User: The target is transcription factor Pcc1 from a Candidatus Aenigmatarchaeota archaeon: MHEATLILKCSRPELVKQSLEPDIKNDETVETVLNVKNDVLEIVIKSKKLNYLKAVINSYISTVNMLEEVDKIG

The starting nanobody, numbered sequentially along its chain, is: QVQLQESGGGLVEAGGSLRLSCLGSGLISSLNVTGWFRQAPGKEREFVASIFIINDSTNYADSVKGRFTISRDNAKNTVYLQMSSLKPEDTAVYYCAGARADSRAVWGQGTQVTVSS

Folding the sequences together gives this model.
């Protein structure tokens, strides 16, 4: 079981978590948990396959990029 | 250089349905995530739905869950937002967006959805 933890500084981490958490799938292929502490969003991702873990990491980073751009645009 | 263009917006009665399309000028499958955002007058742009390239995993805002469905058709290079049970509160400009982990997001120009009571 491979594991990655993303620690992301966000302007509104609770809003990002609310946007992502409702549809997070935790199944035998991947488990994902989101936590918020102050101004930091923590994403813990576990997967049996390393390539799958890499792709899921990139998808979450990309999503956070989009959400942060919205904050800057208003 | 991926560009995104939305279509399918319009005027619909409450309870009705619309399907929005987001067409790419480059491969949408090159984006790690594609999704929809919306902005009502006087409000901040907000997340609606997203779909991951890796496994078509989807995420929805609570306000649309159960009513909206996002999907991707790689052969048509298009991402769809099927909207059902529409409410006046869904009135907004809807934007398609996509991103890679290593670059800024790309945004469409937006399509107006107006839901009348």

Advisor: Every structure and binding outcome here comes from computed predictions, not measurements.

User: The first trial changes N to D at position 55 in CDR2, where the asparagine hydrogen-bonds to target Y52. What happens?

Advisor: The mutation is predicted to diminish binding, so the starting sequence remains the working design. The variant has no reliable pose, which leaves the cause unclear.

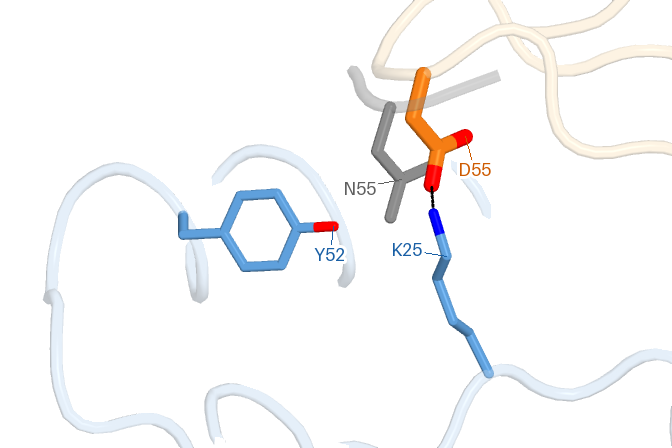
N to D at position 55 near target K25 and Y52, with the old side chain gray, the new one orange and target residues blue. In every panel, a dashed line is a polar contact in that particular model; a bond that most other predictions lack is treated as absent in the text.

User: What about N to F at 55, T to I at 58, A to F at 97 and G to K at 98? Besides N55's bond, T58 grazes target D23, while A97 and G98 in CDR3 brush target M66.

Advisor: Predicted binding diminishes sharply, and the nanobody cannot be placed with confidence. The added bulk may crowd the interface, but no single mutation can be blamed.

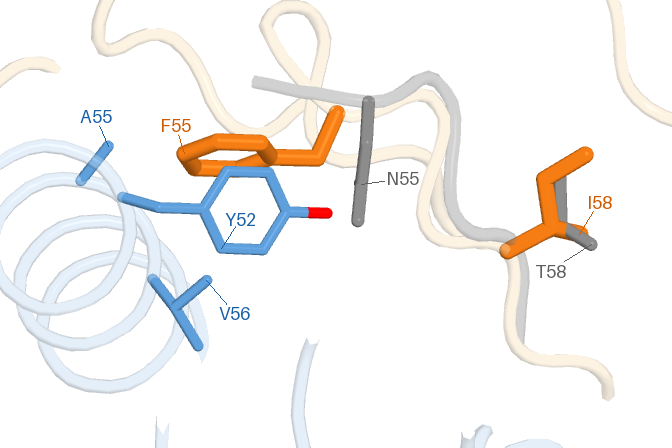
N to F at 55 and T to I at 58, overlaid on the earlier pose near target Y52, A55 and V56.

User: Next come F to I at 52, N to D at 55, T to M at 58 and G to F at 98. F52 in CDR2 rests against target S59 and Y60.

Advisor: This set is also predicted to diminish binding greatly, with no dependable pose. Losing the ring at 52 and filling the space at 98 are both plausible costs.

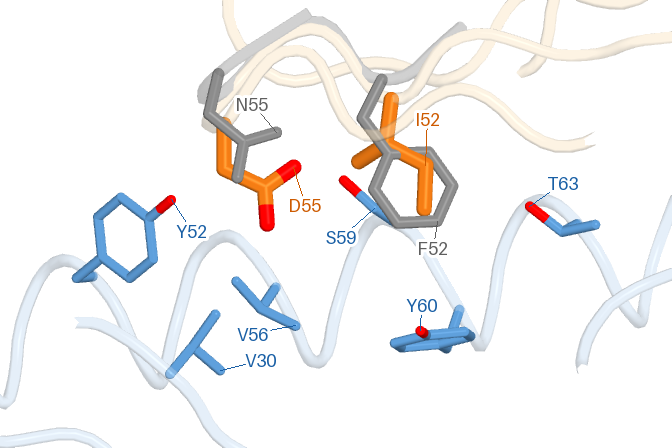
F to I at 52 and N to D at 55, overlaid on the earlier pose near target Y52, V56, S59 and Y60.

User: Suppose we combine N to D at 32, N to Y at 59, R to K at 104 and A to V at 105? N32 in CDR1 touches target N58 and hydrogen-bonds to target S59 and S62. N59 in CDR2 meets target L20 and D23. In CDR3, R104 skims target E69, while A105 touches target M66 and bonds to E69 through its backbone.

Advisor: Together they are predicted to boost binding, and this becomes the working design. D32 keeps the hydrogen bonds. Y59 lies along target L20, E21 and P22 and hydrogen-bonds to target Y60. K104 has no lasting contact, V105 trades the backbone bond for packing against target N65, M66 and E69, and framework W107 reaches target I73. The larger side chains at 59 and 105 may bury more surface, though their contributions are not separated here.

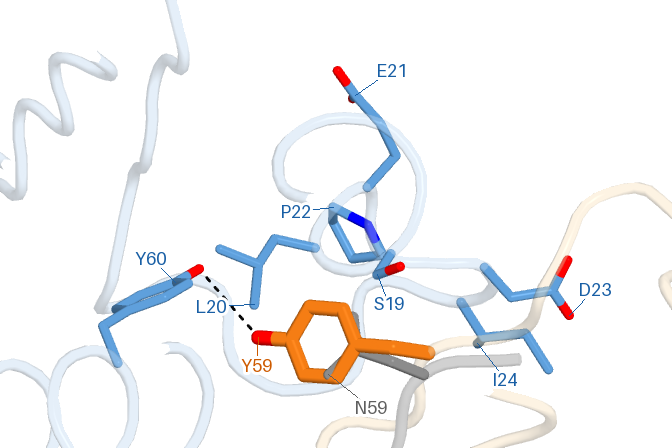
N to Y at 59 near target L20, E21, P22 and Y60.

User: What does A to S at 101 do? This CDR3 alanine touches target N58 and I61, with a backbone bond to target S62.

Advisor: Predicted binding is essentially unchanged, so alanine stays. Serine keeps those contacts and adds a hydrogen bond to target N58, which may only repay the cost of taking its hydroxyl out of water.

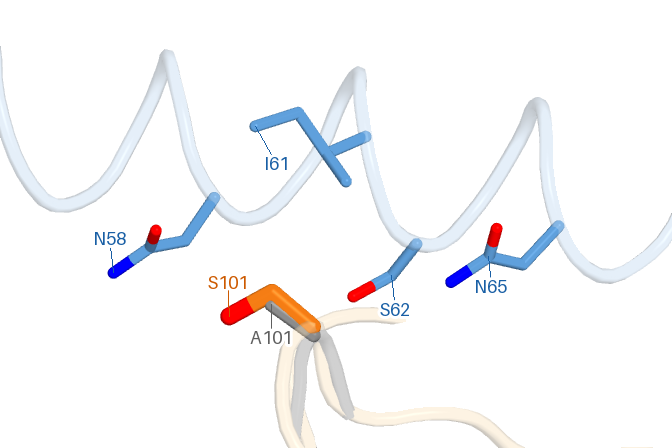
A to S at 101 near target N58, I61 and S62.

User: And D to S at 56 in CDR2, whose backbone hydrogen-bonds to target N26?

Advisor: It makes little difference to predicted binding and is not kept. The bond survives, probably because it does not need the side chain.

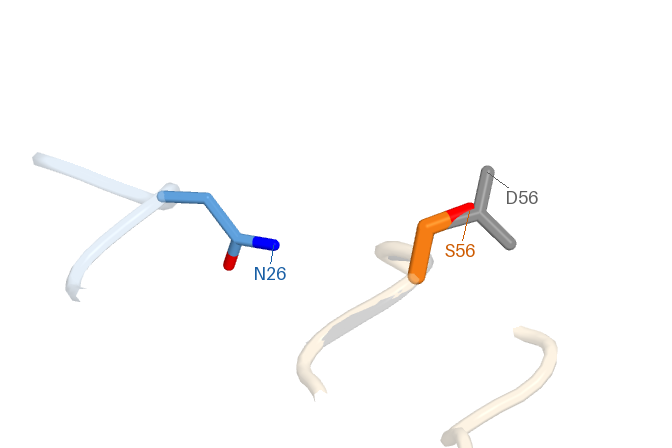
D to S at 56 near target N26.

User: Consider I to A at 54, N to S at 55, S to A at 57 and S to N at 103. I54 in CDR2 sits against target Y52 and A55. N55 now only skims target N26, D27, Y52 and V56, S57 brushes target N26, and S103 in CDR3 brushes target N65.

Advisor: The combination is predicted to diminish binding. A54 hardly reaches target A55 and A57 loses steady contact, although S55 meets target Y52 and the N103 backbone bonds to target N65. Lost hydrophobic packing at 54 is a plausible but unisolated cause.

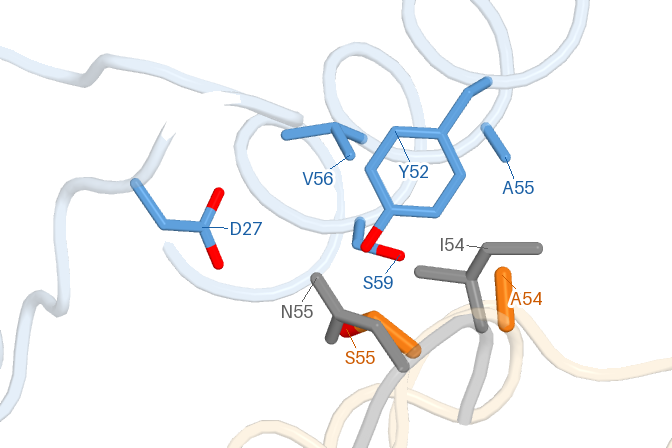
I to A at 54 and N to S at 55 near target Y52, A55 and V56.

User: How about F to T at 52, N to T at 55, Y to G at 59 and A to S at 101? F52 and Y59 both contact target Y60, while N55 and A101 sit as before.

Advisor: These are predicted to diminish binding severely. T52 keeps only target S59, G59 just grazes target Q18 and S19, T55 skims target V56, and S101 loses target N58. Binder W107 also loses its bond to target E69. Removing both rings probably hollows out the CDR2 contact surface.

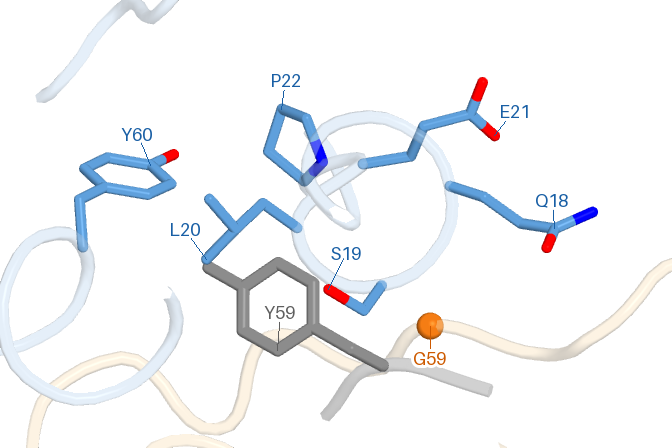
Y to G at 59 near target Q18, S19, L20 and Y60.

User: What if the only mutation is Y to L at 59, replacing the ring that covers target L20, E21 and P22 and bonds to target Y60?

Advisor: Binding is predicted to diminish greatly, so tyrosine stays. Leucine touches target L20 and D23 but lacks the hydrogen bond, and binder F47 and W107 lose target S19 and I73, respectively. Hydrophobicity alone seems insufficient here.

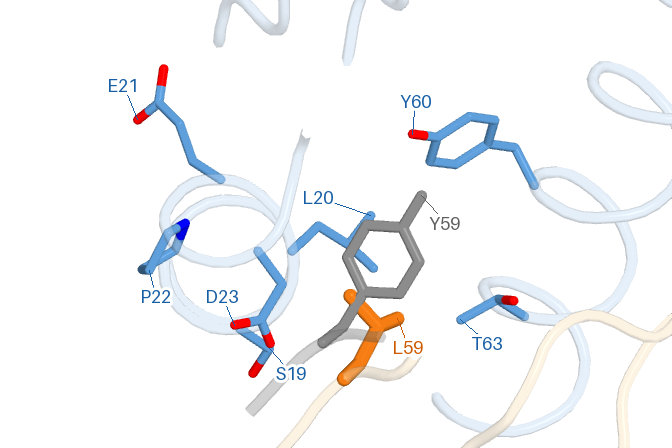
Y to L at 59 near target L20, P22, D23 and Y60.

User: Then there is R to S at 100 in CDR3, where arginine lightly touches target S62 and N65.

Advisor: Predicted binding holds about level, and the working design keeps arginine. Serine still brushes target S62, suggesting that the long, charged side chain contributes little.

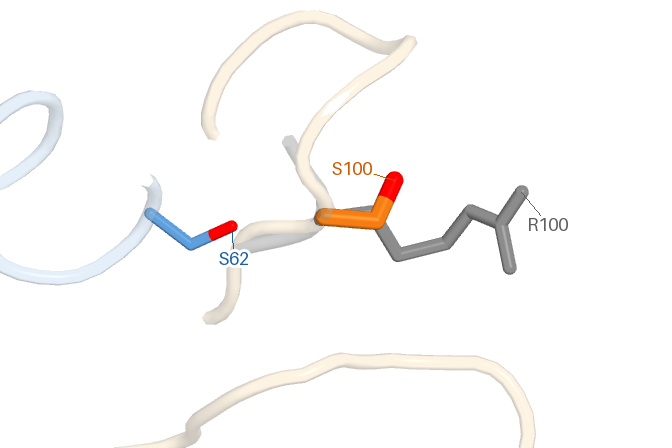
R to S at 100 near target S62.

User: What follows from V to I at 33, N to F at 55, D to N at 56 and A to L at 99? V33 in CDR1 and A99 in CDR3 both nestle against target S62 and M66. N55 has its light contacts, and D56 its backbone bond to target N26.

Advisor: The set is predicted to diminish binding steeply, and no trustworthy pose emerges. Positions 33 and 99 may lack room for larger residues against the target helix, but neither is tested alone.

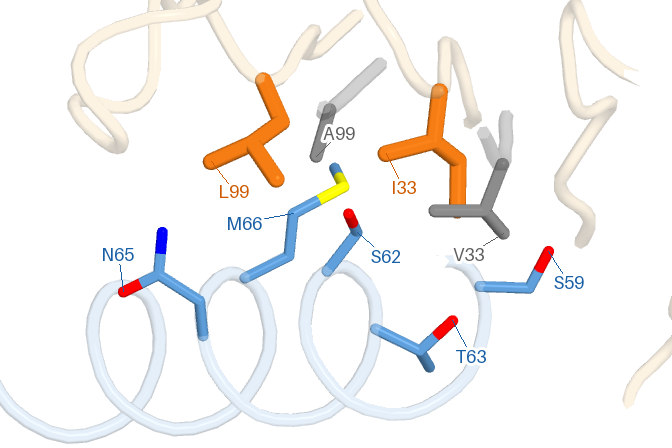
V to I at 33 and A to L at 99 near target S62 and M66.

User: And S to G at 103, where serine makes only glancing contact with target N65?

Advisor: This is predicted to boost binding and joins the working design. Glycine likewise just brushes target N65. Elsewhere, binder Y59 shifts from target E21 and P22 to D23, the backbone of binder Y60 bonds to that same D23, and binder D32 loses its bond to target S59. Local contacts do not explain the gain, though glycine may let CDR3 turn more comfortably.

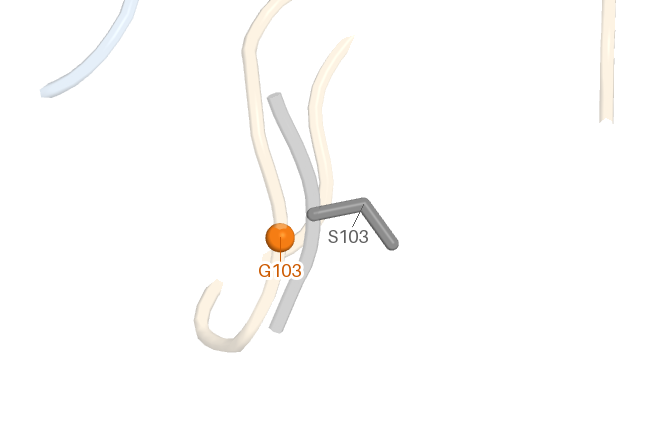
S to G at 103, with no target residue close enough to draw.

User: What does N to D at 55 do in this background? The asparagine now touches target Y52 and hydrogen-bonds to it.

Advisor: Here it is predicted to boost binding, and it is carried forward. Aspartate keeps both interactions. Binder F52 gains target V56 and binder A97 gains target M66, while binder Y59 loses its bond to target Y60. A carboxylate may accept the hydrogen bond from target Y52 more strongly, but the same mutation fares worse in the first trial, so any advantage apparently depends on the surrounding sequence.

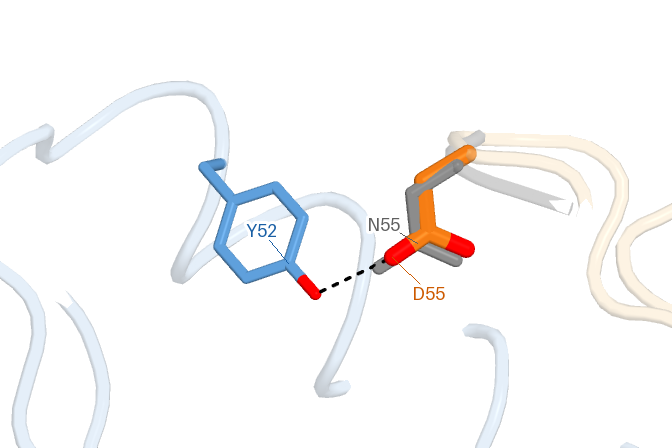
N to D at 55 near target Y52.

User: Now take F to Y at 52, D to N at 55, G to N at 98 and G to A at 103. F52 contacts target V56, S59 and Y60, D55 bonds to target Y52, and the glycines skim target M66 and N65, respectively.

Advisor: A large drop in binding is predicted, with no credible pose. The set undoes the aspartate, adds a hydroxyl at a packed site and replaces both glycines, any of which could contribute.

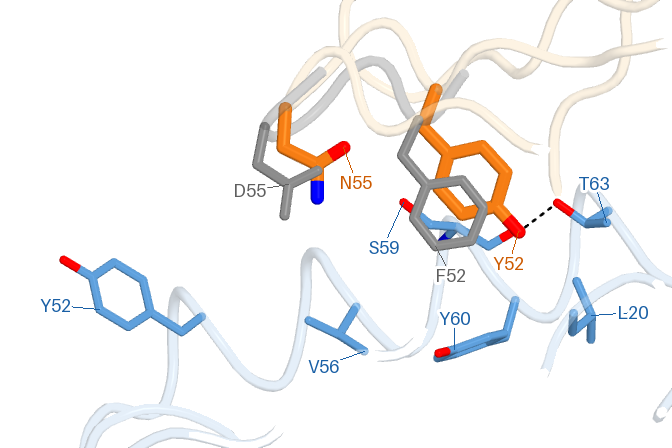
F to Y at 52 and D to N at 55 near target Y52, V56, S59 and Y60.

User: What about just G to V at 103, beside target N65?

Advisor: Valine is predicted to diminish binding, so glycine stays. It still only grazes target N65. Some contacts form elsewhere, but binder F52 loses target V56, A97 loses target M66, and R100 loses a backbone bond to target S62. A branched residue may restrict the loop, consistent with glycine's advantage over serine.

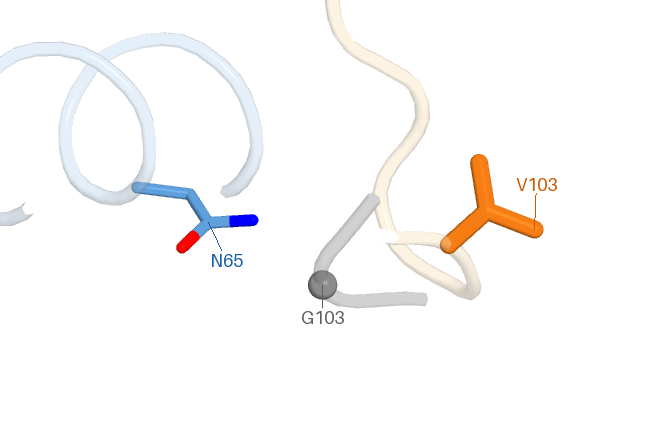
G to V at 103 near target N65.

User: How does S to N at 50 fare? This CDR2 serine scarcely reaches target M66.

Advisor: It is predicted to diminish binding substantially and is dropped. Asparagine brushes target L20, T63 and M66, while binder R45 and W107 lose target I73. A larger polar group may fit poorly against this mostly hydrophobic patch.

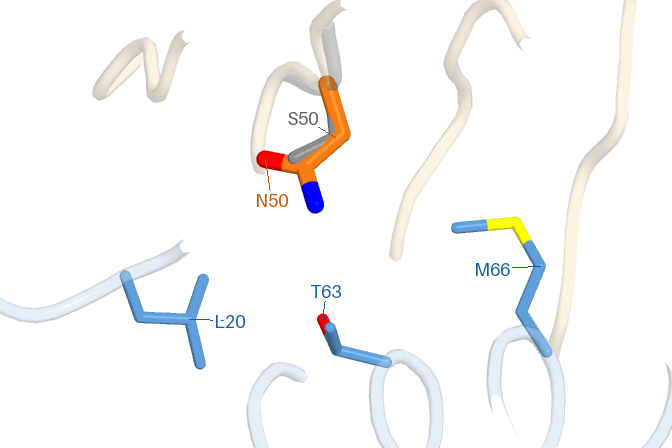
S to N at 50 near target L20, T63 and M66.

User: And Y to N at 59, where tyrosine now rests on target L20 and D23?

Advisor: Restoring asparagine is predicted to diminish binding heavily. It touches the same residues, but binder F52 loses target V56 and A97 loses target M66. Together with the leucine result, this suggests that the broad ring helps seat the whole interface.

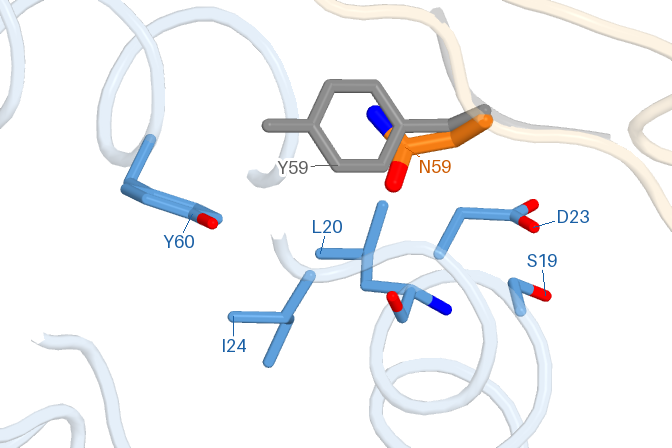
Y to N at 59 near target L20, D23 and Y60.

User: Which design is best overall, and what does this target want?

Advisor: The best is the working design, which carries D32, D55, Y59, G103, K104 and V105 and is predicted to bind far better than the start: QVQLQESGGGLVEAGGSLRLSCLGSGLISSLDVTGWFRQAPGKEREFVASIFIIDDSTYYADSVKGRFTISRDNAKNTVYLQMSSLKPEDTAVYYCAGARADGKVVWGQGTQVTVSS

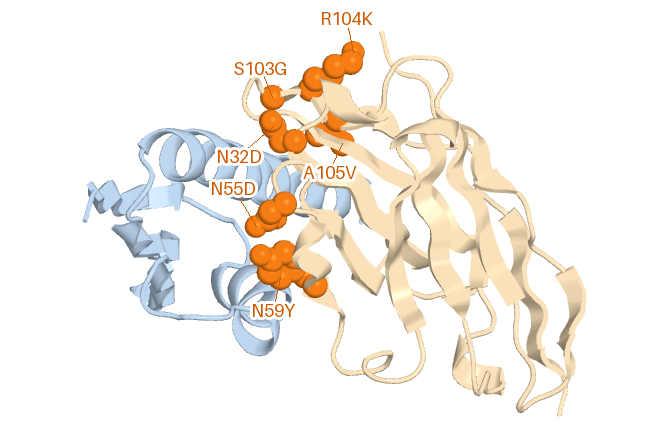
The final complex, with the target pale blue, the binder pale orange and side chains that differ from the start as orange spheres.

The predictions favor hydrophobic cover for the target's helices. Binder F37, F47, V105 and W107 cover target M66, L67, V70 and I73, while F52 and I54 cover target Y52, A55, V56, S59 and Y60. Tyrosine at binder position 59, against target L20 and D23, has the clearest support.

Polar contacts complete the modelled interface. Binder D32 bonds to target S62, W107 to target E69, and D55 to target Y52, though that aspartate helps only in the later background. Binder E44 and K65 form salt bridges with target R12 and D23, respectively.

The predictions also favor glycine at binder position 103 and a small residue at 50, while tolerating serine at 56, 100 and 101. They argue against leucine or asparagine at 59, asparagine at 50 and valine at 103. More tentatively, since the evidence comes from combined mutations, they discourage shrinking 52 or 54 and enlarging 33, 97, 98 or 99.